The target was a BadM/Rrf2 family transcriptional regulator from Enterobacterales.

Target sequence (residues cited without a prefix): MRSDTRLSRVLHVLVHLACDSGNYTSQQLAEMLDTNAALVRRTMAGLREAGYVRSEKGHNGGWSLSCDPAQVTLLDIYKAVGITHLYNLGINRDNPHCLIENAVNDELDGALKQAESLLMNRLNEITLSHLCNKFKENNT

Starting antibody Fv (heavy chain H:, light chain L:, each numbered sequentially): VH: QVQLVQSGAEVKKPGASVKVSCKAFGYNVDDLTIHWVRQAPGQGLEWVGWIWLGFGNKNYAQKFQGRVTMTRDTSISTAYMELSRLRSDDTAVYYCARSPSPHSPKAIWGQGTMVTVSS VL: DIQMTQSPSSVSASVGDRVTIACRASESIGNNLNWYQQRPGKAPQLLIYAANKLGSGVPSRFSGSGSGTDFTLTINSLQPEDFATYYCQQAGPGPWTFGGGTKLEIK

Predicted structure:
Amino acid sequence: MRSDTRLSRVLHVLVHLACDSGNYTSQQLAEMLDTNAALVRRTMAGLREAGYVRSEKGHNGGWSLSCDPAQVTLLDIYKAVGITHLYNLGINRDNPHCLIENAVNDELDGALKQAESLLMNRLNEITLSHLCNKFKENNT
Amino acid sequence: QVQLVQSGAEVKKPGASVKVSCKAFGYNVDDLTIHWVRQAPGQGLEWVGWIWLGFGNKNYAQKFQGRVTMTRDTSISTAYMELSRLRSDDTAVYYCARSPSPHSPKAIWGQGTMVTVSS
Amino acid sequence: DIQMTQSPSSVSASVGDRVTIACRASESIGNNLNWYQQRPGKAPQLLIYAANKLGSGVPSRFSGSGSGTDFTLTINSLQPEDFATYYCQQAGPGPWTFGGGTKLEIK
């Protein structure tokens, strides 16, 4: 079973675009992320539609950042990527008339909602500029 | 405390260039993005672009692509906007403004710089 | 780019009146909307941010409402100093876009 690393890969791309004023092709990004260019093109198309990146055609074309790194949070990127689950816990509904199973499901749902709220609050506190500043600090 | 101070008014002829400065006081430049917005006399507000003072990433409105250049000097916390091949319809007040952030959700505006382009 | 349509373009009203100004985005912007007041010869000043939050020092007669695509600025009990032009602004992560403005004139 594979983890969904899509948010992390997208953030890696966006930090590189923010920390470099140049453009990157889908192939260059694919090499950076150790993935294929078709997956990168699909991912970047979603980010373009949401207004976070732009594409330019021509000799020096490619993908570049079109959002303000000091304003954009990890929560903004999480929402733009469209990830439905950050964790892989399901609720068992095998016997919907079982009172014990329903009570367990109610408690699990409550706990999952609390965990999701905490995660989203934390993601909303971190900006792309913050991540770039951490990269800058690590190199000095 | 926190403020943006712009360079003084300029008068230019058509075809010339102008470079407006915006100095930030009370900011960490790594978290500072400066937007440029202009307003022609009697007209509304028009976004020109932004520059992030951290690594210098920038974005220009499509209307200004090829004529505007935004730069920064982090040692003096200053952003610059240069507009080339000036025309009479570039006459406007040019404002710099700070981008909001999660820690400071308010926009702060400079006082504006009048640029007049006339024969 | 997200287009902002602001209405009306001008309003005449008397001191004490209630005034509403509408702003519509061409696509959902959540609550990423600011309202500005601009007096003649001055830079715009923030009134409302995040659609409904008052800026620092802004009188409580100003209020903002709406989310998604439709937004409203309301001025309760209009004062003489409220004579100005008002702009909505899409303040999301991409290019900033502004409404065309609403000039508030006192009868």

All structures and outcomes here were computed predictions, not measurements.

The first mutant combined H:F55Y and L:P95M. H:F55 had rested against C19, C132 and K136, while L:P95 had no stable contact with the target. According to the structural model, the pair left binding about the same, and the starting design remained the reference for comparison. The tyrosine kept C19 and K136, lost C132 and made a backbone hydrogen bond to S21. L:M95 found no steady partner.

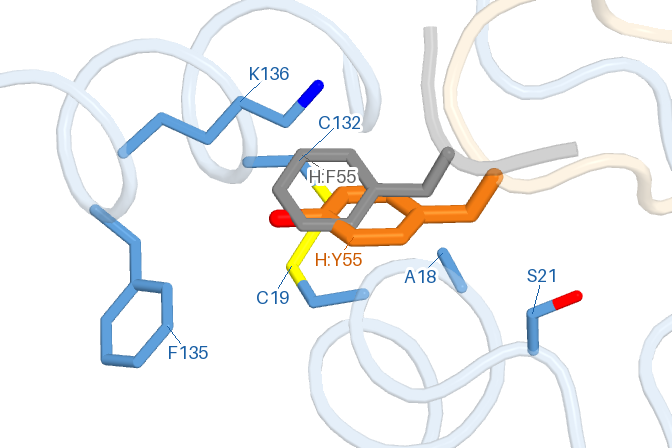
H:F55Y near C19, S21, C132 and K136, with the old side chain gray, the new one orange and target residues blue. Dashes in these pictures mark polar contacts in a single prediction; the text counts only contacts that most of the models share.

H:F55M replaced the same ring beside C19, C132 and K136 with methionine. Built into the reference, it tightened predicted binding and was carried forward. The methionine still touched C19 and K136, and elsewhere H:H103 settled against E125 and hydrogen-bonded to its backbone. A flexible side chain may have let the loops seat better than either aromatic ring did.

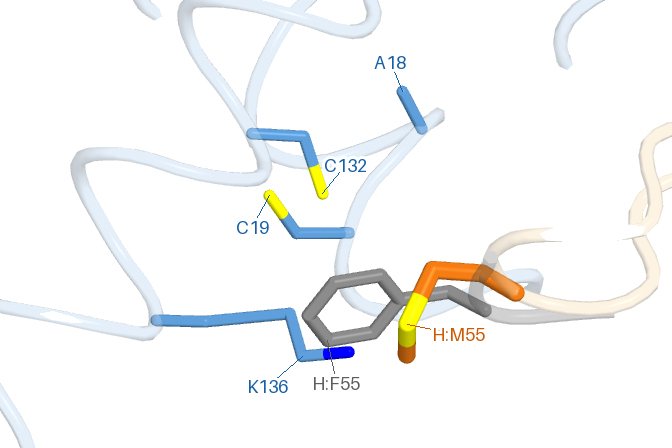
H:F55M with A18, C19, C132 and K136.

L:N32R lengthened a CDR-L1 residue that had no consistent contact with the target. Taken on its own, it appeared to favor binding in the model, and this mutant became the reference. The arginine formed a salt bridge with D76, and the L:G92 backbone gained a hydrogen bond to Q71. Arginine's reach and positive charge probably recruited an acidic residue that asparagine could not.

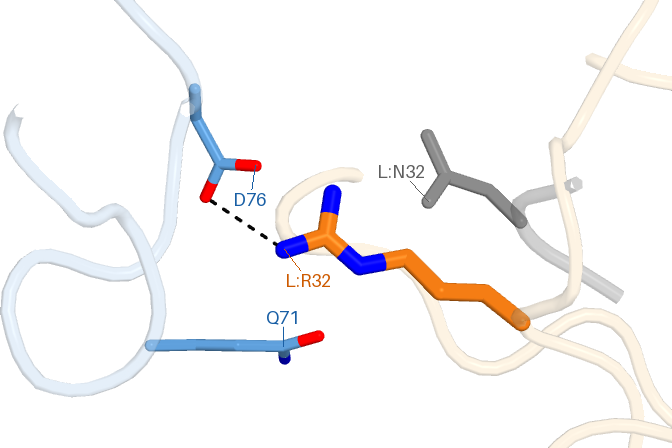
L:N32R with Q71 and D76.

H:N59D put a negative charge on a residue that had hydrogen-bonded to R54. With it, the antibody was expected to bind far less tightly, so the asparagine stayed. The aspartate did form a salt bridge with R54, but H:N57 came away from A18, and the hydrogen bonds from H:S99 to D68 and L:G92 to Q71 disappeared. The new charge pair apparently could not repay the disturbance elsewhere.

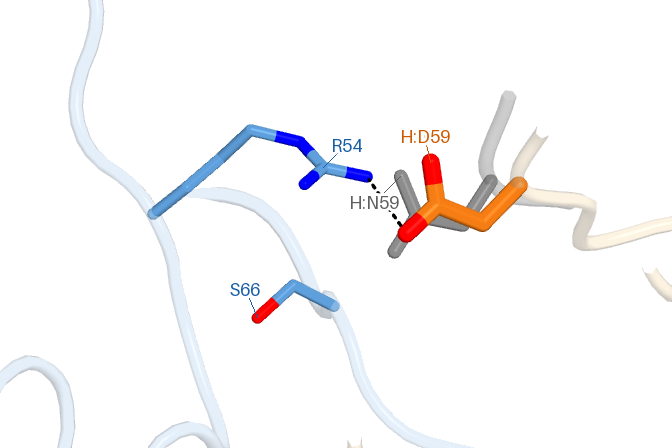
H:N59D with R54 and S66.

H:T33R and H:G56L were made together. H:T33 had sat against D68 and hydrogen-bonded to it, whereas H:G56 only grazed S21. In the prediction, the pair rendered the antibody much less sticky toward the target, and neither was kept. The complex could not be modelled reliably, so the new contacts were unknown. Either larger side chain might have crowded the interface.

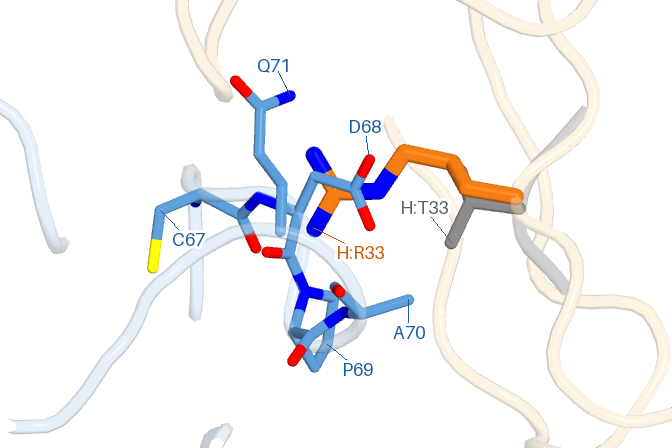
H:T33R laid onto the earlier design's pose, with target residues C67 through Q71.

The next mutant paired H:S101T with L:G30D. H:S101 had only brushed A70, and L:G30 had no lasting contact. Computed binding improved over the reference, and both mutations were carried forward. The threonine packed against A70, and the aspartate formed a salt bridge with K79 despite lying near the like-charged D76. L:R32 also gained a hydrogen bond to Q71. The added methyl group, the charge pair or both could have been responsible.

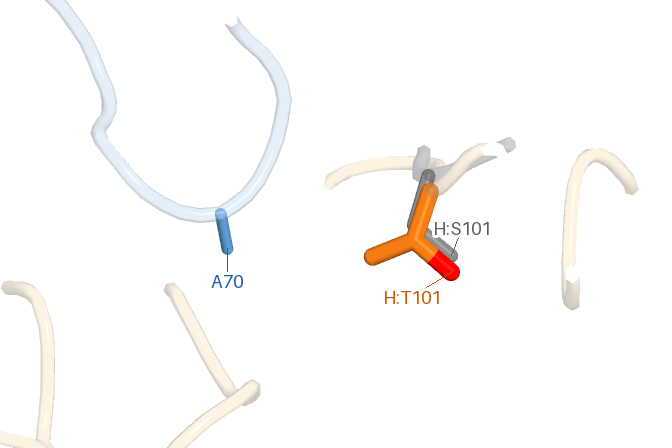
H:S101T with A70.

L:G94T added a side chain at a CDR-L3 position with no regular partner on the target. According to the structural model, it greatly decreased binding, and the glycine was retained. The threonine hydrogen-bonded to the S66 backbone through both its backbone and its side chain, but the antibody shifted on the target and H:W50 lost its packing against C67 and D68. Glycine's small size or flexibility may have been needed to keep that tryptophan seated.

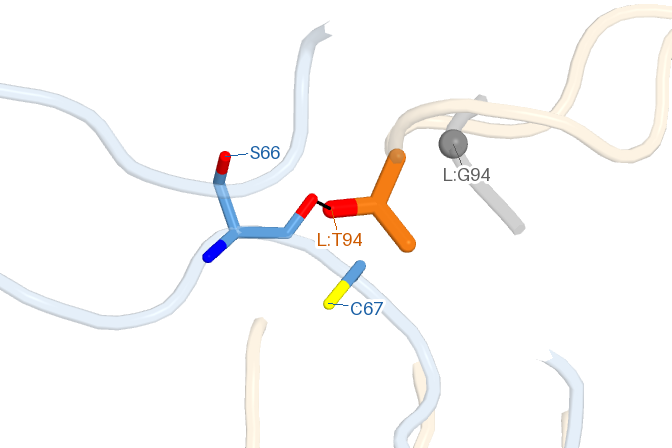
L:G94T with S66 and C67.

H:K58L changed a residue whose backbone had hydrogen-bonded to R54. Introduced into the reference, it roughly preserved predicted binding and was not adopted. The leucine made only glancing contact with R54, and the H:M55 backbone lost a hydrogen bond to S21. Neither bond, nor the lysine's charge, seemed to matter much.

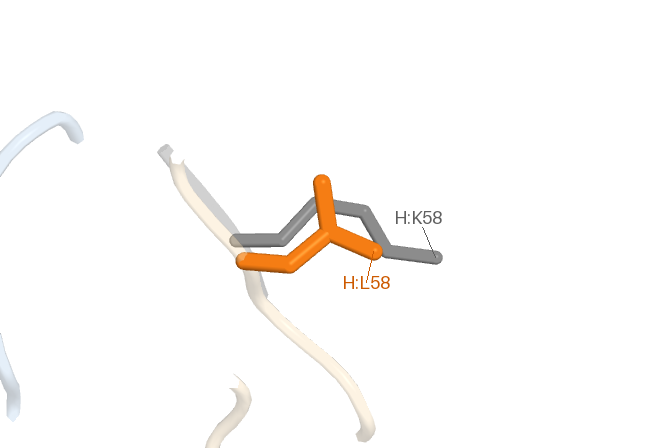
Close-up of H:K58L.

H:H35N shortened a residue that lay just within reach of D68. By itself, it appeared to disfavor binding strongly in the model, and the reference stood. The asparagine made no stable target contact, and CDR-H3 lost its links from H:S99 to D68, H:P100 to Q71 and H:P102 to E125. The histidine probably supported that loop, a larger role than its light contact suggested.

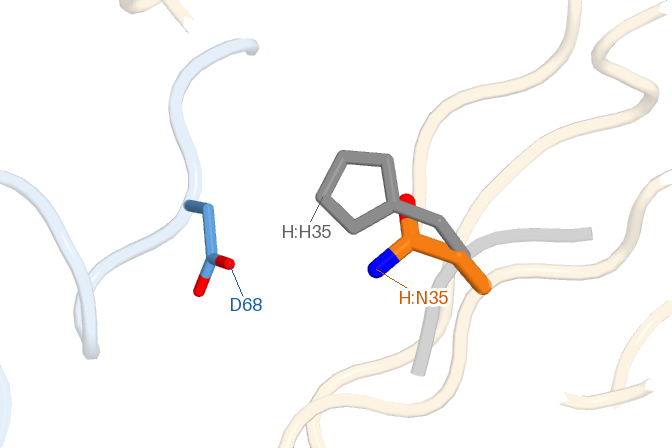
H:H35N with D68.

H:D30K was combined with H:G56H. H:D30 had formed a salt bridge with K136, and H:G56 had lightly touched S21. This mutant was expected to bind less tightly and was set aside. The lysine made only a backbone hydrogen bond to N133, the histidine still just skimmed S21, and the salt bridge from L:D30 to K79 was lost. Reversing the charge opposite K136 was a plausible cause, though the two mutations were not tested apart.

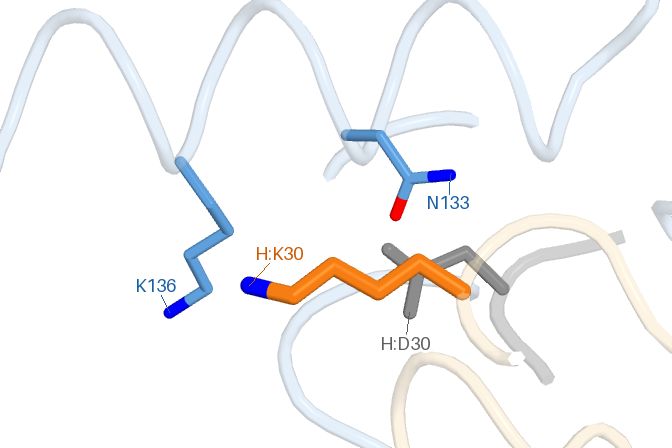
H:D30K with N133 and K136.

H:S99R replaced a serine that had hydrogen-bonded to both D68 and Q71. As modelled, it made the antibody far less sticky toward the target, so the serine stayed. The arginine lay against Q71 and hydrogen-bonded to it, but the bond to D68 was gone, and H:P100 and H:P102 lifted off Q71 and E125, respectively. The site probably had room for only a small polar side chain.

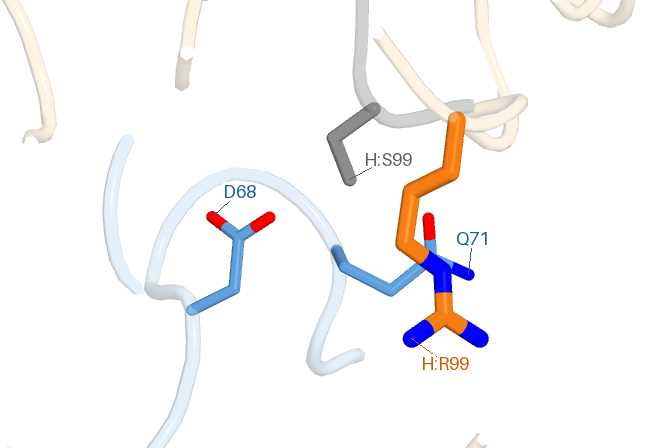
H:S99R with D68 and Q71.

H:T33L exchanged the threonine that touched and hydrogen-bonded to D68 for a nonpolar residue. Predicted binding deteriorated sharply versus the reference, which was kept. No dependable arrangement of the complex emerged. Leucine, like the arginine tried earlier, was larger than threonine and lacked its hydroxyl, so crowding and the loss of that group were both possible reasons.

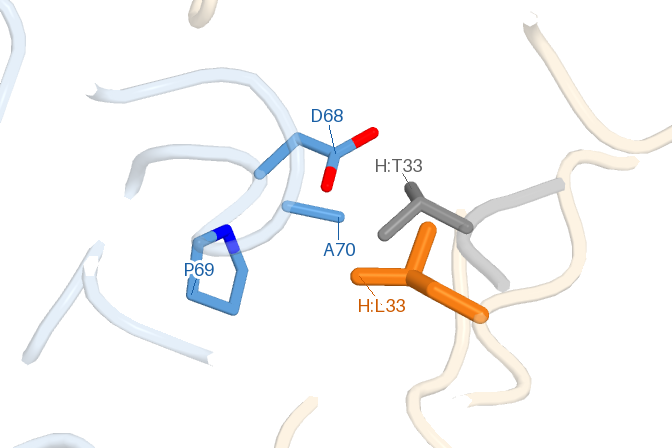
H:T33L with D68, P69 and A70.

Another mutant joined H:P102V to the reversion L:R32N. H:P102 had lain against E125 and T127, while L:R32 had hydrogen-bonded to Q71 and paired with D76. According to the structural model, the combination greatly decreased binding, and it was dropped. The valine touched N124 instead, the asparagine had no steady contact, and CDR-H3 lost contacts with D68, A70 and Q71. Two neighboring parts of the interface seemed to have weakened at once.

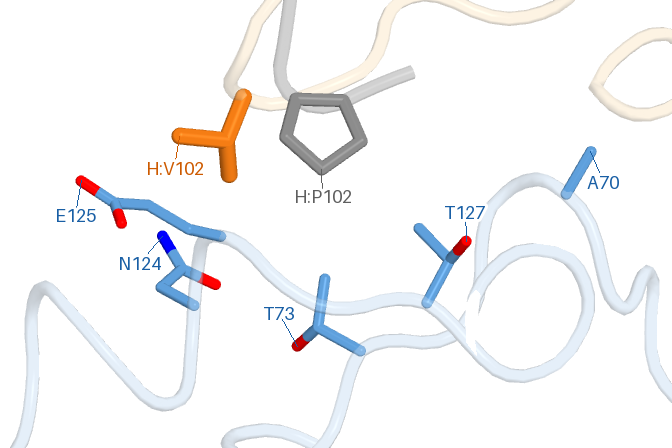
H:P102V, from the double mutant, with N124, E125 and T127.

H:S99R was then paired with L:R32N, replacing the serine bonded to D68 and Q71 and the arginine bonded to Q71 and D76. Engineered into the reference, the pair severely loosened predicted binding and was not retained. The antibody's placement was too uncertain to read contacts from. The result was consistent with H:S99R alone and could not show what the reversion added.

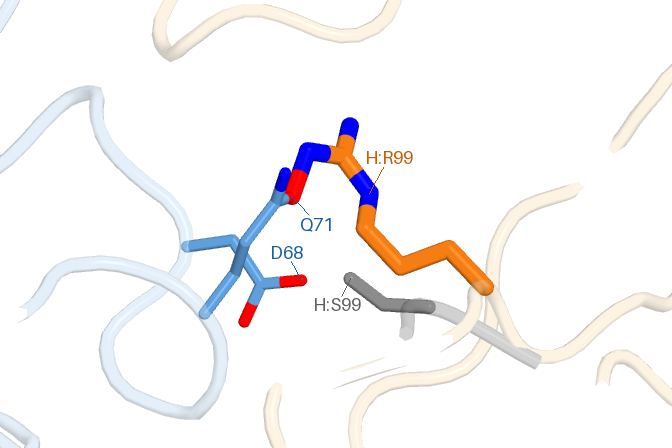
H:S99R, from the double mutant, with D68 and Q71.

H:P102V was also made singly, removing the proline that rested on E125 and T127. On its own, it appeared to disfavor binding in the model, and the reference was unchanged. The valine again moved to N124, while H:P100 left Q71 and H:T101 left A70, suggesting that the rigid proline had held the loop in shape. The loss was smaller than with L:R32N added, which again pointed to the value of L:R32.

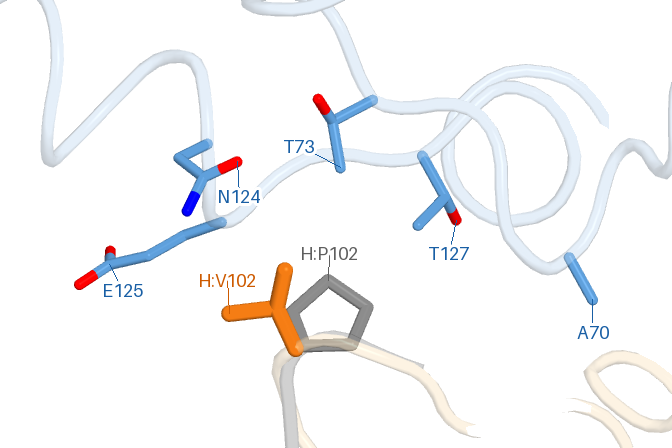
H:P102V alone, with A70, N124, E125 and T127.

The best design carried H:F55M, H:S101T, L:G30D and L:N32R. It was predicted to bind far better than the starting antibody, with moderate confidence in the modelled interface.

Final sequence: VH: QVQLVQSGAEVKKPGASVKVSCKAFGYNVDDLTIHWVRQAPGQGLEWVGWIWLGMGNKNYAQKFQGRVTMTRDTSISTAYMELSRLRSDDTAVYYCARSPTPHSPKAIWGQGTMVTVSS VL: DIQMTQSPSSVSASVGDRVTIACRASESIDNRLNWYQQRPGKAPQLLIYAANKLGSGVPSRFSGSGSGTDFTLTINSLQPEDFATYYCQQAGPGPWTFGGGTKLEIK

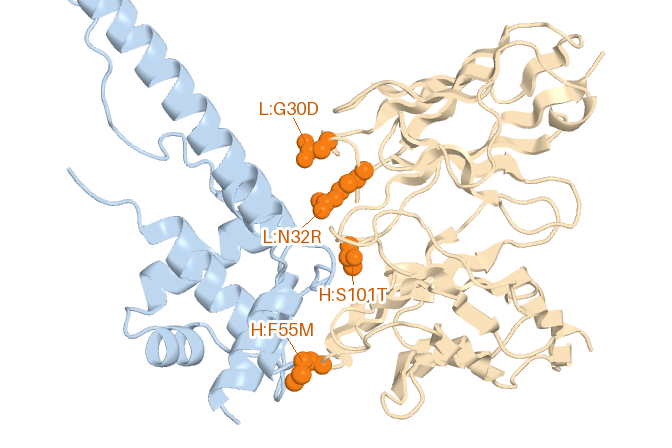
The whole final complex, with the target pale blue, the antibody pale orange and the side chains that differ from the start as orange spheres.

Overall, the predictions favored a close fit around the target stretch from S66 to Q71. Small hydroxyl-bearing side chains at H:T33 and H:S99 engaged D68, with apparent support from H:H35. The aromatic H:W50 and H:W52 packed around P69, although neither was varied. Nearby, the models preferred flexible methionine to an aromatic ring at H:55 beside C19, neutral asparagine to aspartate at H:59 opposite R54, and proline to valine at H:102 against E125 and T127.

Around that core, they favored complementary charges, most clearly L:R32 facing D76. The evidence for L:D30 facing K79 and H:D30 facing K136, like that for H:T101 against A70, came only from double mutants. The changes to avoid were bulk at H:33 or H:99, threonine in place of L:G94, asparagine at H:35 and probably a positive charge at H:30. A new salt bridge or hydrogen bond did not improve predicted binding when it came at the expense of the existing contacts around D68.